# A nanobody against a Cryobacterium antitoxin VbhA domain-containing protein

Our target was an antitoxin VbhA domain-containing protein from Cryobacterium: MTAGYDVQALYPDLFEGVDSDLTRQIASNFASDAQEGYEANRRDVELAVLLSTDQISTEQFKALARAEIGLPAADVES

We began with this nanobody, numbered sequentially along its chain: QWQLVESGGGLVQAGGSLRLSCTASGFTVRSAYMGWYRQTAGNEREWVAFIYSFDITDYADSVKGRFTISRDNAKNTVYLQMNSLKPEDTAVYYCAAYDKDRGVFSWGQGTPVTVSS

The predicted pose of the binder on its target:
């Protein structure tokens, strides 16, 4: 019985309206990551849900990641 | 303390290949955005490639299609496979780790790559 890292309990609003089997799968994956020393923050969990539910594309994810780390936006005409 | 150690740099002929490695300690590479930058004398470091969460990869236009970034979580190591090398790829290559919780980068000491024409 692991009462370890539980992203559904930490960020319940992010899973609102998400299929219950998918919610359990995402939460299990992050709990496993936490046992290996990776404790996801809220943004990581939000992005995982958006990607898993096809609400954002891989290209949209890259745009967000570039903005976070200060990289130039891709293929933008001024 | 986040530490990054690069290896695999050297001298290679144009059109050749090299594989750079970056081994991390003090954190797991899975938990960070891991990337490579390069720098020539008199210029700022420029980004080359990143690997993000969920193994999503991203490349600067100048290397797209020639370079491949990958991650081996079991070895806590990130790789940059550099193919079809050109003289303009000559630079010191730095491994970078972005700490998502603190919003800062950690850097390796760099590994020089020289591509001869």
């Amino acid at each position: 019985m692991t009462a370890g890292y539980d992203v559904q309990a930490l960020y319940p609003d992010l899973f609102e309206g998400v299929d219950s089997d998918l919610t359990r799968q995402i939460a299990s994956n992050f709990a496993s990551d936490a046992q290996e020393g990776y404790e996801a923050n809220r943004r990581d969990v939000e992005l995982a849900v958006l990607l898993s539910t096809d609400q954002i594309s891989t290209e949209q994810f890259k745009a967000l990641a570039r903005a976070e780390i200060g990289l130039p936006a891709a293929d933008v005409e001024s | 303390q986040w530490q990054l150690v690069e290896s695999g740099g050297g001298l290679v002929q144009a059109g050749g290949s090299l594989r750079l490695s970056c081994t991390a300690s003090g954190f797991t590479v899975r938990s960070a955005y891991m990337g490579w930058y390069r720098q020539t004398a008199g210029n700022e470091r420029e980004w080359v490639a990143f690997i993000y969460s969920f193994d999503i990869t991203d490349y600067a236009d100048s290397v797209k299609g020639r370079f491949t970034i990958s991650r081996d979580n079991a070895k806590n190591t990130v790789y940059l496979q550099m193919n079809s090398l050109k003289p303009e790829d000559t630079a010191v290559y730095y491994c970078a780790a972005y700490d998502k919780d603190r919003g800062v980068f950690s850097w390796g000491q760099g590994t020089p790559v020289t591509v001869s024409s």

The structures and binding effects that follow, however plausible, were computed rather than measured.

## CDR2 and the target's helical face

Our first step, Y52L with K100L, left the nanobody an equally good binder in the prediction, so the starting design remained the current lead. Leucine at 52 lay against target F61, K62 and A65, as the tyrosine had. In CDR3, K100 gave up a hydrogen bond to target Y38 and a salt bridge to target D44. The pose shifted, and new contacts, including a backbone hydrogen bond from binder Y59 to target R66, may have compensated.

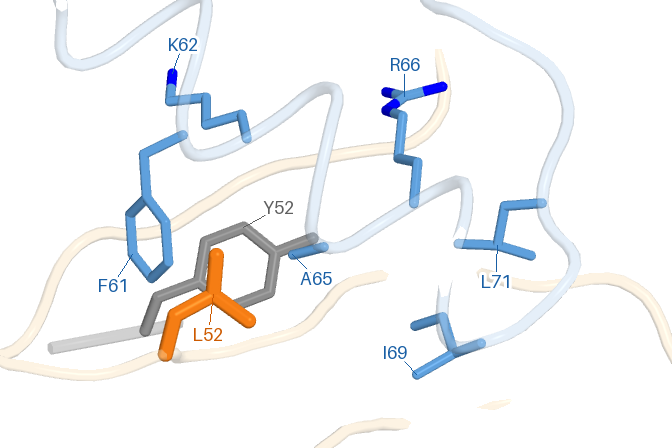
Y52L is shown near target F61, K62 and A65, with the old side chain gray, the new one orange and the target's residues blue. The close-ups each come from a single predicted structure, whose polar contacts are dashed; the text follows the consensus of the predictions, so the two can differ.

The binder bearing F50S, F54W and D58I, all in CDR2, was predicted to engage the target far less tightly than the current lead. F50 had covered target I69 and L71, F54 had nestled among target L47, A48, L51 and F61, and D58 had paired with target R66. The variant could not be placed reliably, so we could only suspect the loss of nonpolar surface and a complementary charge.

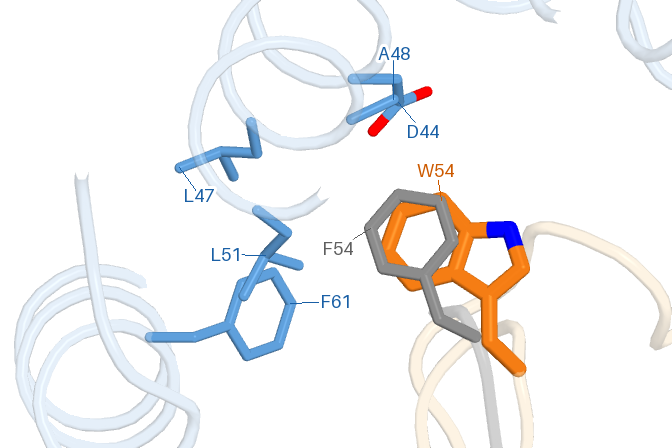
F54W is shown near target L47, A48, L51 and F61, with the variant laid onto the earlier pose.

For the R30L, F50R and D101E variant, predicted affinity stayed level. Position 30 in CDR1 traded its salt bridge with target D33 for contact with target E36 and Y38, while E101 kept the hydrogen bond to target N41. R50 still reached target I69, perhaps through arginine's long hydrocarbon stem. As with every tie, we carried nothing forward.

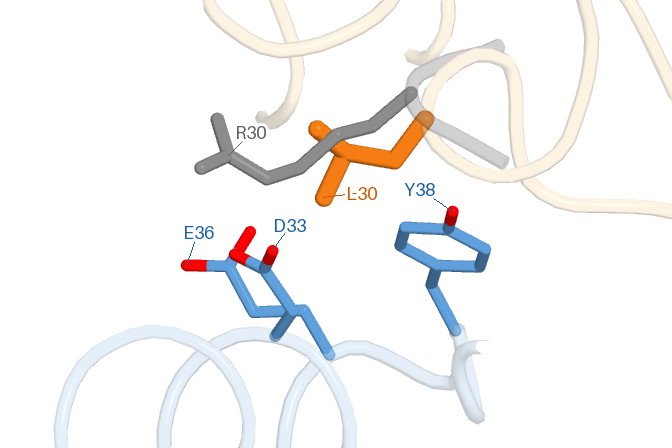
R30L is shown beside target D33, E36 and Y38.

F54L with I56M left us with a weaker predicted binder. The smaller L54 touched target F30 and A48 but no longer L47, L51 or F61. M56 kept the isoleucine's contacts with target T58, F61 and K62 and added L51. Either the missing ring or the swap of a stiff, branched side chain for a flexible one could have been the cost.

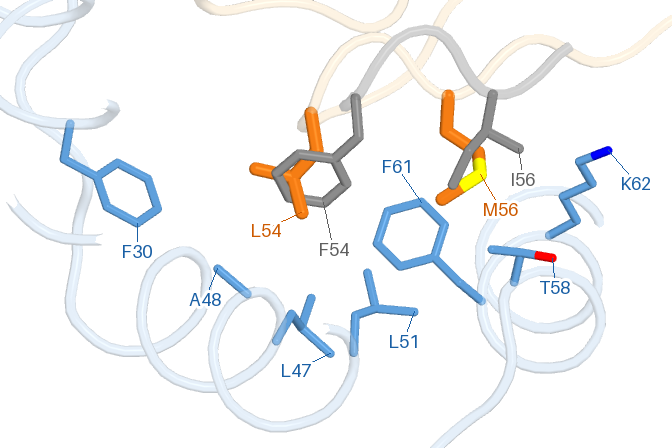
I56M and F54L are shown among target F30, A48, L51, T58, F61 and K62.

## CDR1, the target loop around Y38, and the neighbouring helices

With T28P, A32M and D55G, the binder was modelled to engage the target about as tightly as the current lead. P28 settled against target E36 and Y38, which threonine had only grazed, and M32 also reached that tyrosine. Position 55 made no lasting contact before or after. So the extra contact around the target loop brought no evident net gain.

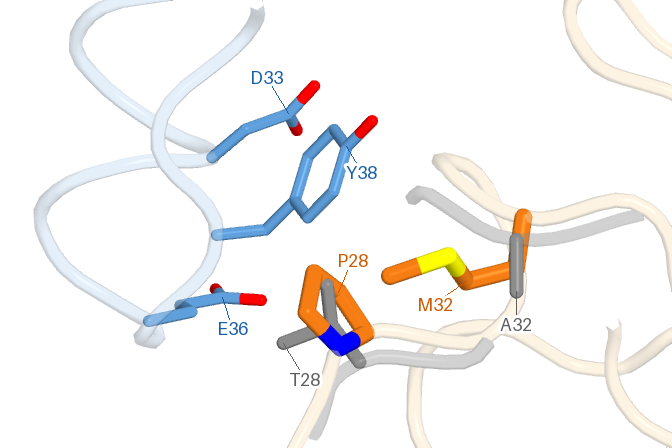
T28P and A32M are shown near target D33, E36 and Y38, with the old binder laid onto the new pose.

For S31F, F54E and Y98N together, computed affinity held level. The serine had touched only target Y38, whereas F31 also spread over target F30, D33, A40 and D44. Meanwhile, E54 kept target A48 and L51 but lost L47 and F61, and N98 in CDR3 kept target I69 but lost E68. The large new ring in CDR1 may have offset those losses.

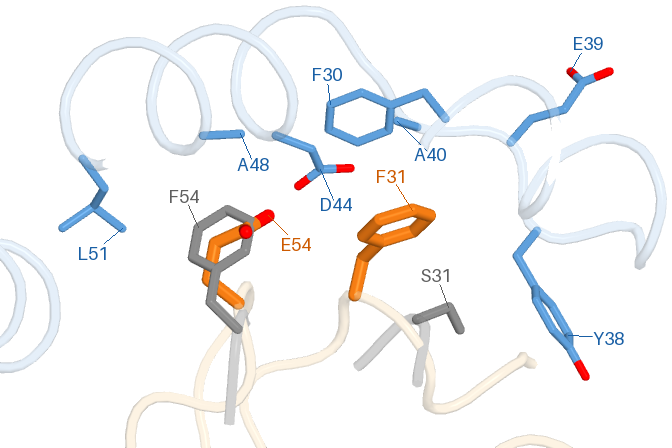
F54E and S31F are shown with target F30, Y38, A40, D44, A48 and L51.

Y52I, F54L and K100Y left the nanobody a much weaker binder, according to the prediction. Of their former target partners, I52 retained only F61 and L54 only A48. Y100 leaned on target R43 in place of the lysine's polar bonds. The pose shifted, and binder Y33 and Y98 lost contacts too. Shrinking both CDR2 aromatics plausibly left too little support against the helices.

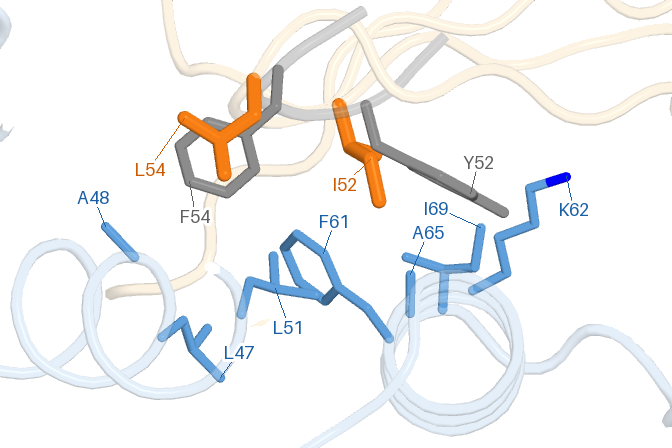
F54L and Y52I are shown against target A48, L51, F61, K62 and A65.

The binder carrying T28I, T57S and D101M was expected to hold the target about as tightly as the current lead. I28 rested on target E36, and M101 exchanged a hydrogen bond with target N41 for contact with target Y38. S57 preserved the hydrogen bond to target K62, which made sense, because that bond came from the binder's backbone.

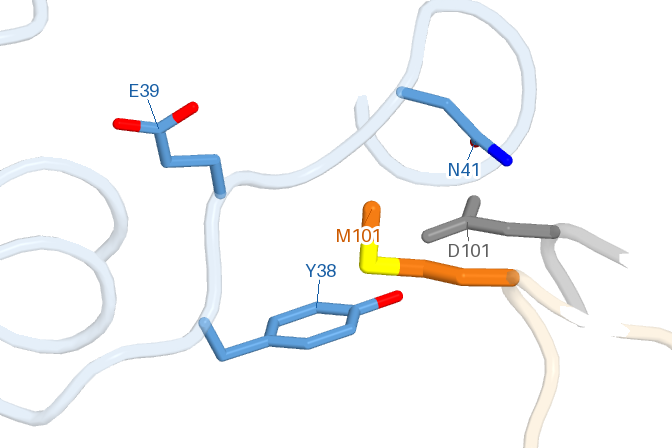
D101M is shown beside target Y38, E39 and N41.

For the T28D, R30G and F54H variant, predicted affinity fell. Glycine erased the salt bridge to target D33, D28 brought a negative charge near target E36, and H54 held on to target A48 alone. Making CDR1 more negative beside this acidic stretch was a plausible cause, though we could not separate it from the thinner contact at 54.

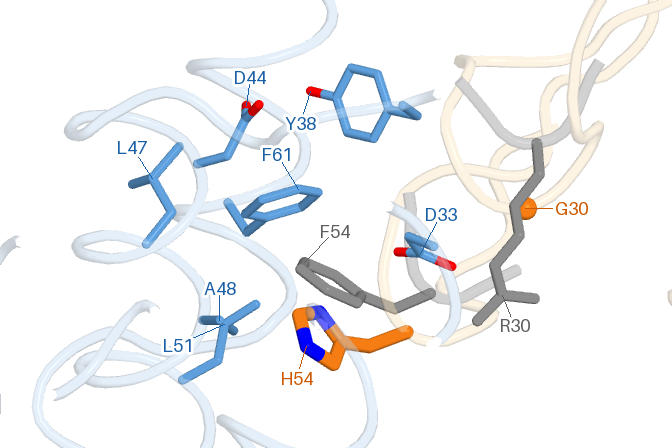
F54H and R30G are shown with target D33, Y38, L47, A48, L51 and F61.

F50Y, F54S and D58N left a far weaker predicted binder, for which no dependable pose emerged. Serine offered little to the nonpolar patch around target L51, asparagine lacked the charge that had matched target R66, and tyrosine added a hydroxyl where F50 had met target I69 and L71. Any of these might have contributed.

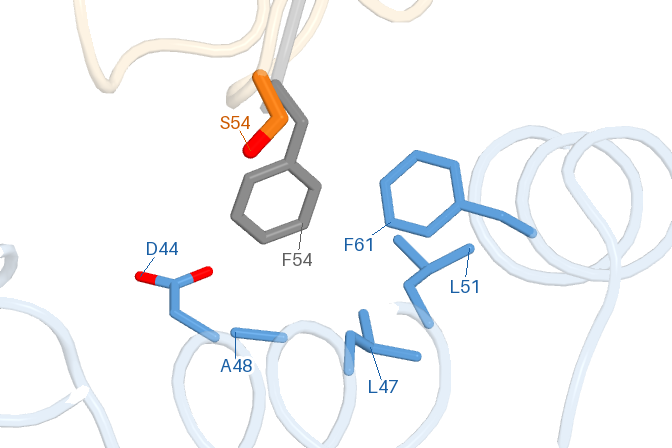
F54S is shown near target L47, A48, L51 and F61, with the variant laid onto the earlier pose.

## Along the target helix from T58 to I69

The binder bearing Y33F and F50M was predicted to engage the target more tightly than the current lead, and it took over that role. Without its hydroxyl, the ring at 33 kept target A65 and I69 and gained F61. M50 stayed on target I69 while releasing L71.

CDR1 gained contacts as well: T28 made a backbone-to-backbone hydrogen bond with target E36, S31 bonded to target D33, and A32 met target Y38. Some contacts slipped, including binder T57's bond to target K62. A less polar ring and a pliable methionine may have fitted this nonpolar face better, but neither substitution was tested alone.

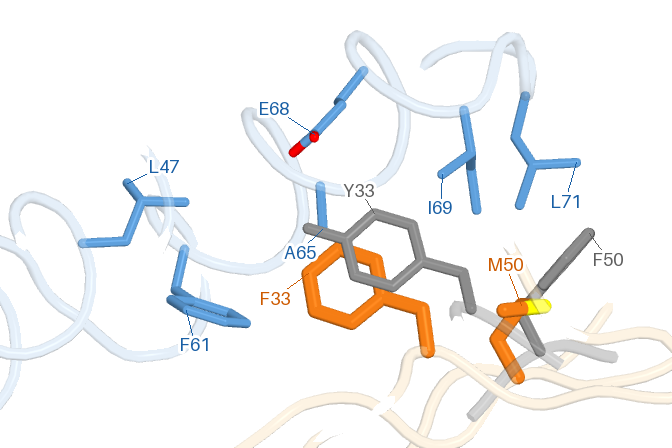
Y33F and F50M are shown against target F61, A65, I69 and L71.

When Y52R and I56V were added to that new lead, predicted affinity fell steeply. Y52 and I56 had both pressed against target F61 and K62. Arginine would bring a positive charge toward that lysine, and valine would shorten the nonpolar reach. With no trustworthy placement for the variant, those explanations remained guesses.

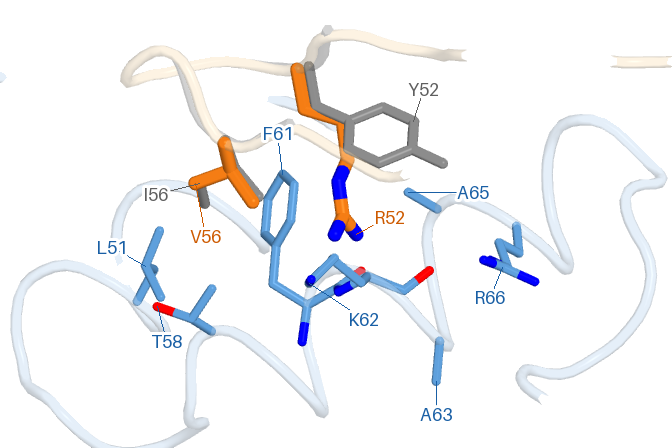
Y52R and I56V are shown near target T58, F61, K62 and A65, with the variant laid onto the earlier pose.

F27L, S31K and D58K left the nanobody a much weaker binder in the model, again without a reliable pose. F27 had merely brushed target E36 and G37, while S31 had bonded to target D33. My main suspect was the charge reversal at 58, beside target K62 and R66. Every variant lacking D58 had fared very poorly, although each carried other substitutions.

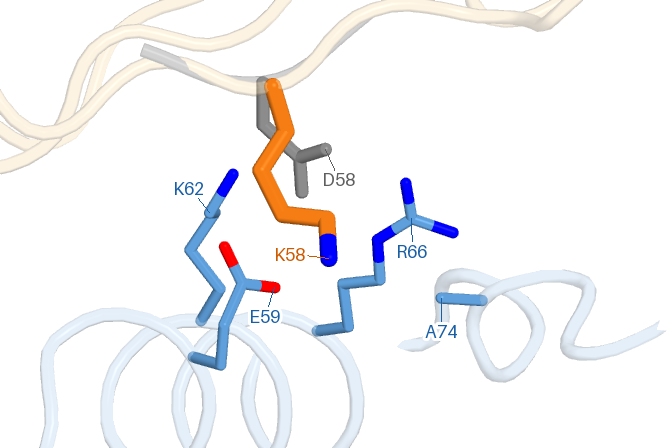
D58K is shown near target K62 and R66, with the variant laid onto the earlier pose.

The binder with R30Y, I56D and F105M was computed to engage the target far less tightly than the current lead. Y30 lost the arginine's salt bridges to target D33 and E36. D56 kept target F61 but let go of T58 and K62, while M105 still touched target I69. We had probably removed a useful charge in one place and put an awkward one against an aromatic ring in another.

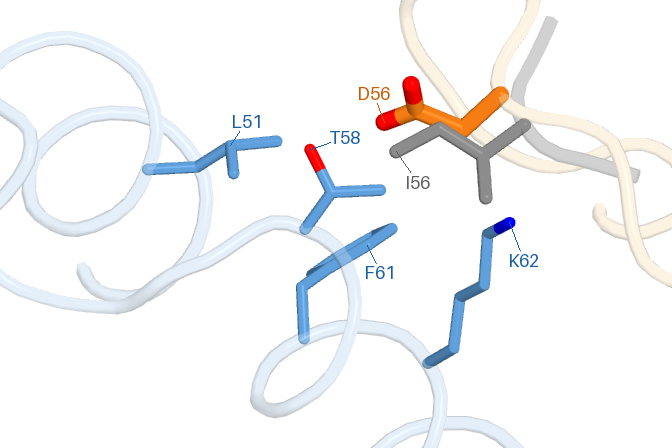
I56D is shown among target L51, T58, F61 and K62.

For A32Y with Y52L, predicted affinity dropped sharply. Alanine had touched target Y38, but the bulky tyrosine found no stable partner, and binder T28 lost its backbone bond to target E36. L52 still met target F61, K62 and A65. Since Y52L had been tolerated in our first step, suspicion leaned toward A32Y, although the surrounding sequence had changed since then.

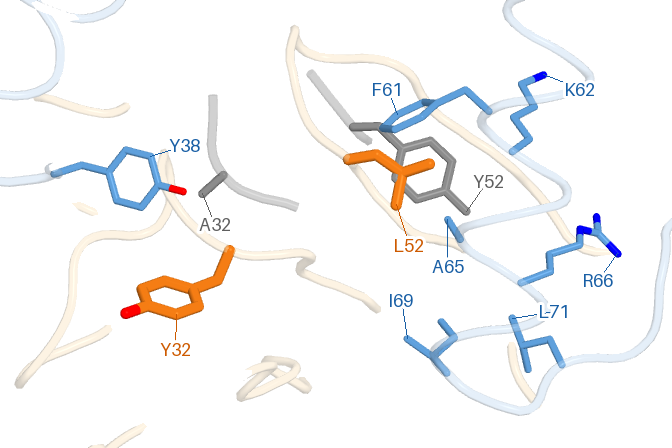
Y52L and A32Y are shown with target Y38, F61, K62 and A65.

## CDR3 and the binder's adjoining loops

F54R, K100P and F105T left the nanobody a stronger predicted binder, and all three passed into the current lead. P100 gave up the salt bridge to target D44 but lay against target Y38, N41 and D44, with a backbone hydrogen bond to N41. R54 only skimmed target L51 and S52, and T105 came away from target I69.

Elsewhere, binder Y37 and M50 gained target L71, and binder F27 reached target G37. Proline may have stiffened CDR3 in a useful shape, but with so much lost as well, the contacts did not fully explain the gain.

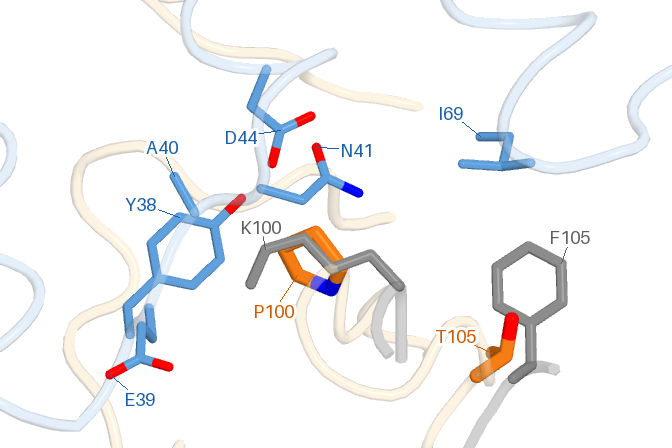
K100P and F105T are shown with target Y38, N41, D44 and I69.

The binder bearing T28D and Y98N was predicted to grip the target much less tightly than the current lead. T28 had rested against target D33 and E36, bonding to the latter's backbone, whereas D28 lay by target Y38. N98 again kept target I69 and lost E68. Repulsion from the acidic stretch would fit both appearances of T28D, though Y98N might also have mattered here.

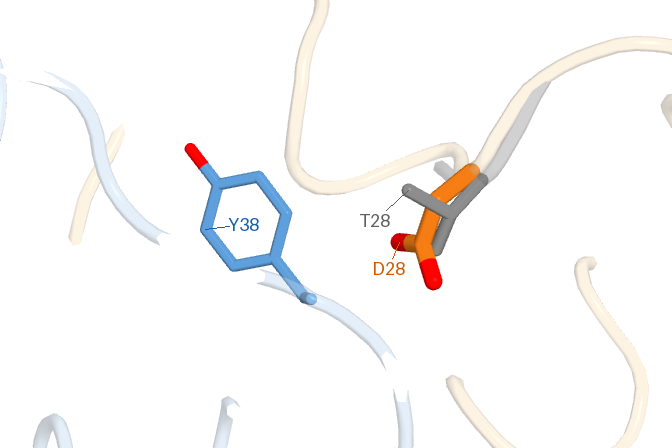
T28D is shown beside target Y38, with the old binder laid onto the new pose.

For M50F with Y52I, computed affinity fell a long way. The restored phenylalanine faced target K62, A65 and R66, leaving the methionine's place on target I69 and L71. I52 once more reached only target F61, and binder F33 lost its own contact with that ring. Isoleucine, branched close to the backbone, may have been unable to span the helix as tyrosine did.

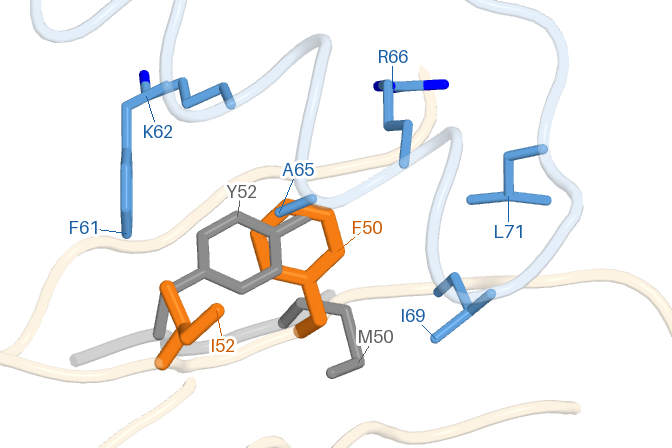
Y52I and M50F are shown along target F61, K62, A65, R66, I69 and L71.

## The interface as a whole

The best design overall carried Y33F, F50M, F54R, K100P and F105T. It was predicted to bind far better than the starting nanobody, and its interface was modelled with confidence.

Its sequence was: QWQLVESGGGLVQAGGSLRLSCTASGFTVRSAFMGWYRQTAGNEREWVAMIYSRDITDYADSVKGRFTISRDNAKNTVYLQMNSLKPEDTAVYYCAAYDPDRGVTSWGQGTPVTVSS

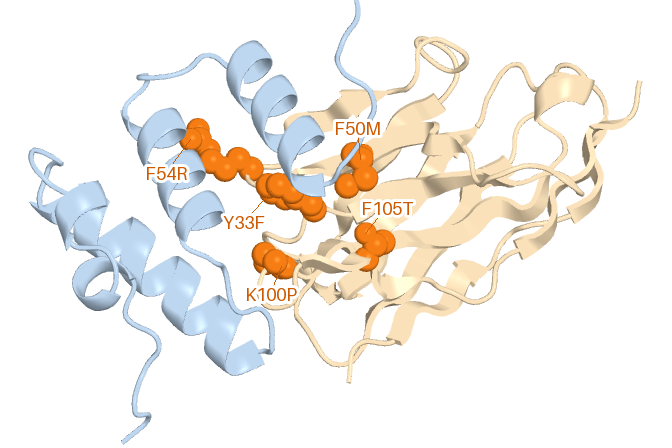
The final complex is shown with the target pale blue, the binder pale orange and the side chains that differ from the start as orange spheres.

So what did this target want? Because substitutions always came in groups, the answer at any one position was an inference. Along the target's helix and the adjoining L71, the predictions favored aromatic and nonpolar side chains. Binder F33, Y52 and I56 gathered around target F61, binder M50 and Y98 covered target I69, and the framework's Y37 and W47 met target L71. Beside them, the predictions favored an acid at binder position 58, facing target R66.

Around target D33, E36 and Y38, they favored a neutral residue at binder position 28, a small one at 32, and polar partners such as R30 and S31, although nonpolar replacements at 30 and 31 were tolerated in some combinations. In CDR3, proline at 100 suited the surface near target N41. The binder's rings at 54 and 105 proved dispensable in its company.

The predictions went against variants with an acid at binder position 28, a tyrosine at 32, isoleucine or arginine at 52, or any of the replacements tried for I56 and D58. Overall, they favored keeping the helix closely covered and matching the charges on either side of it.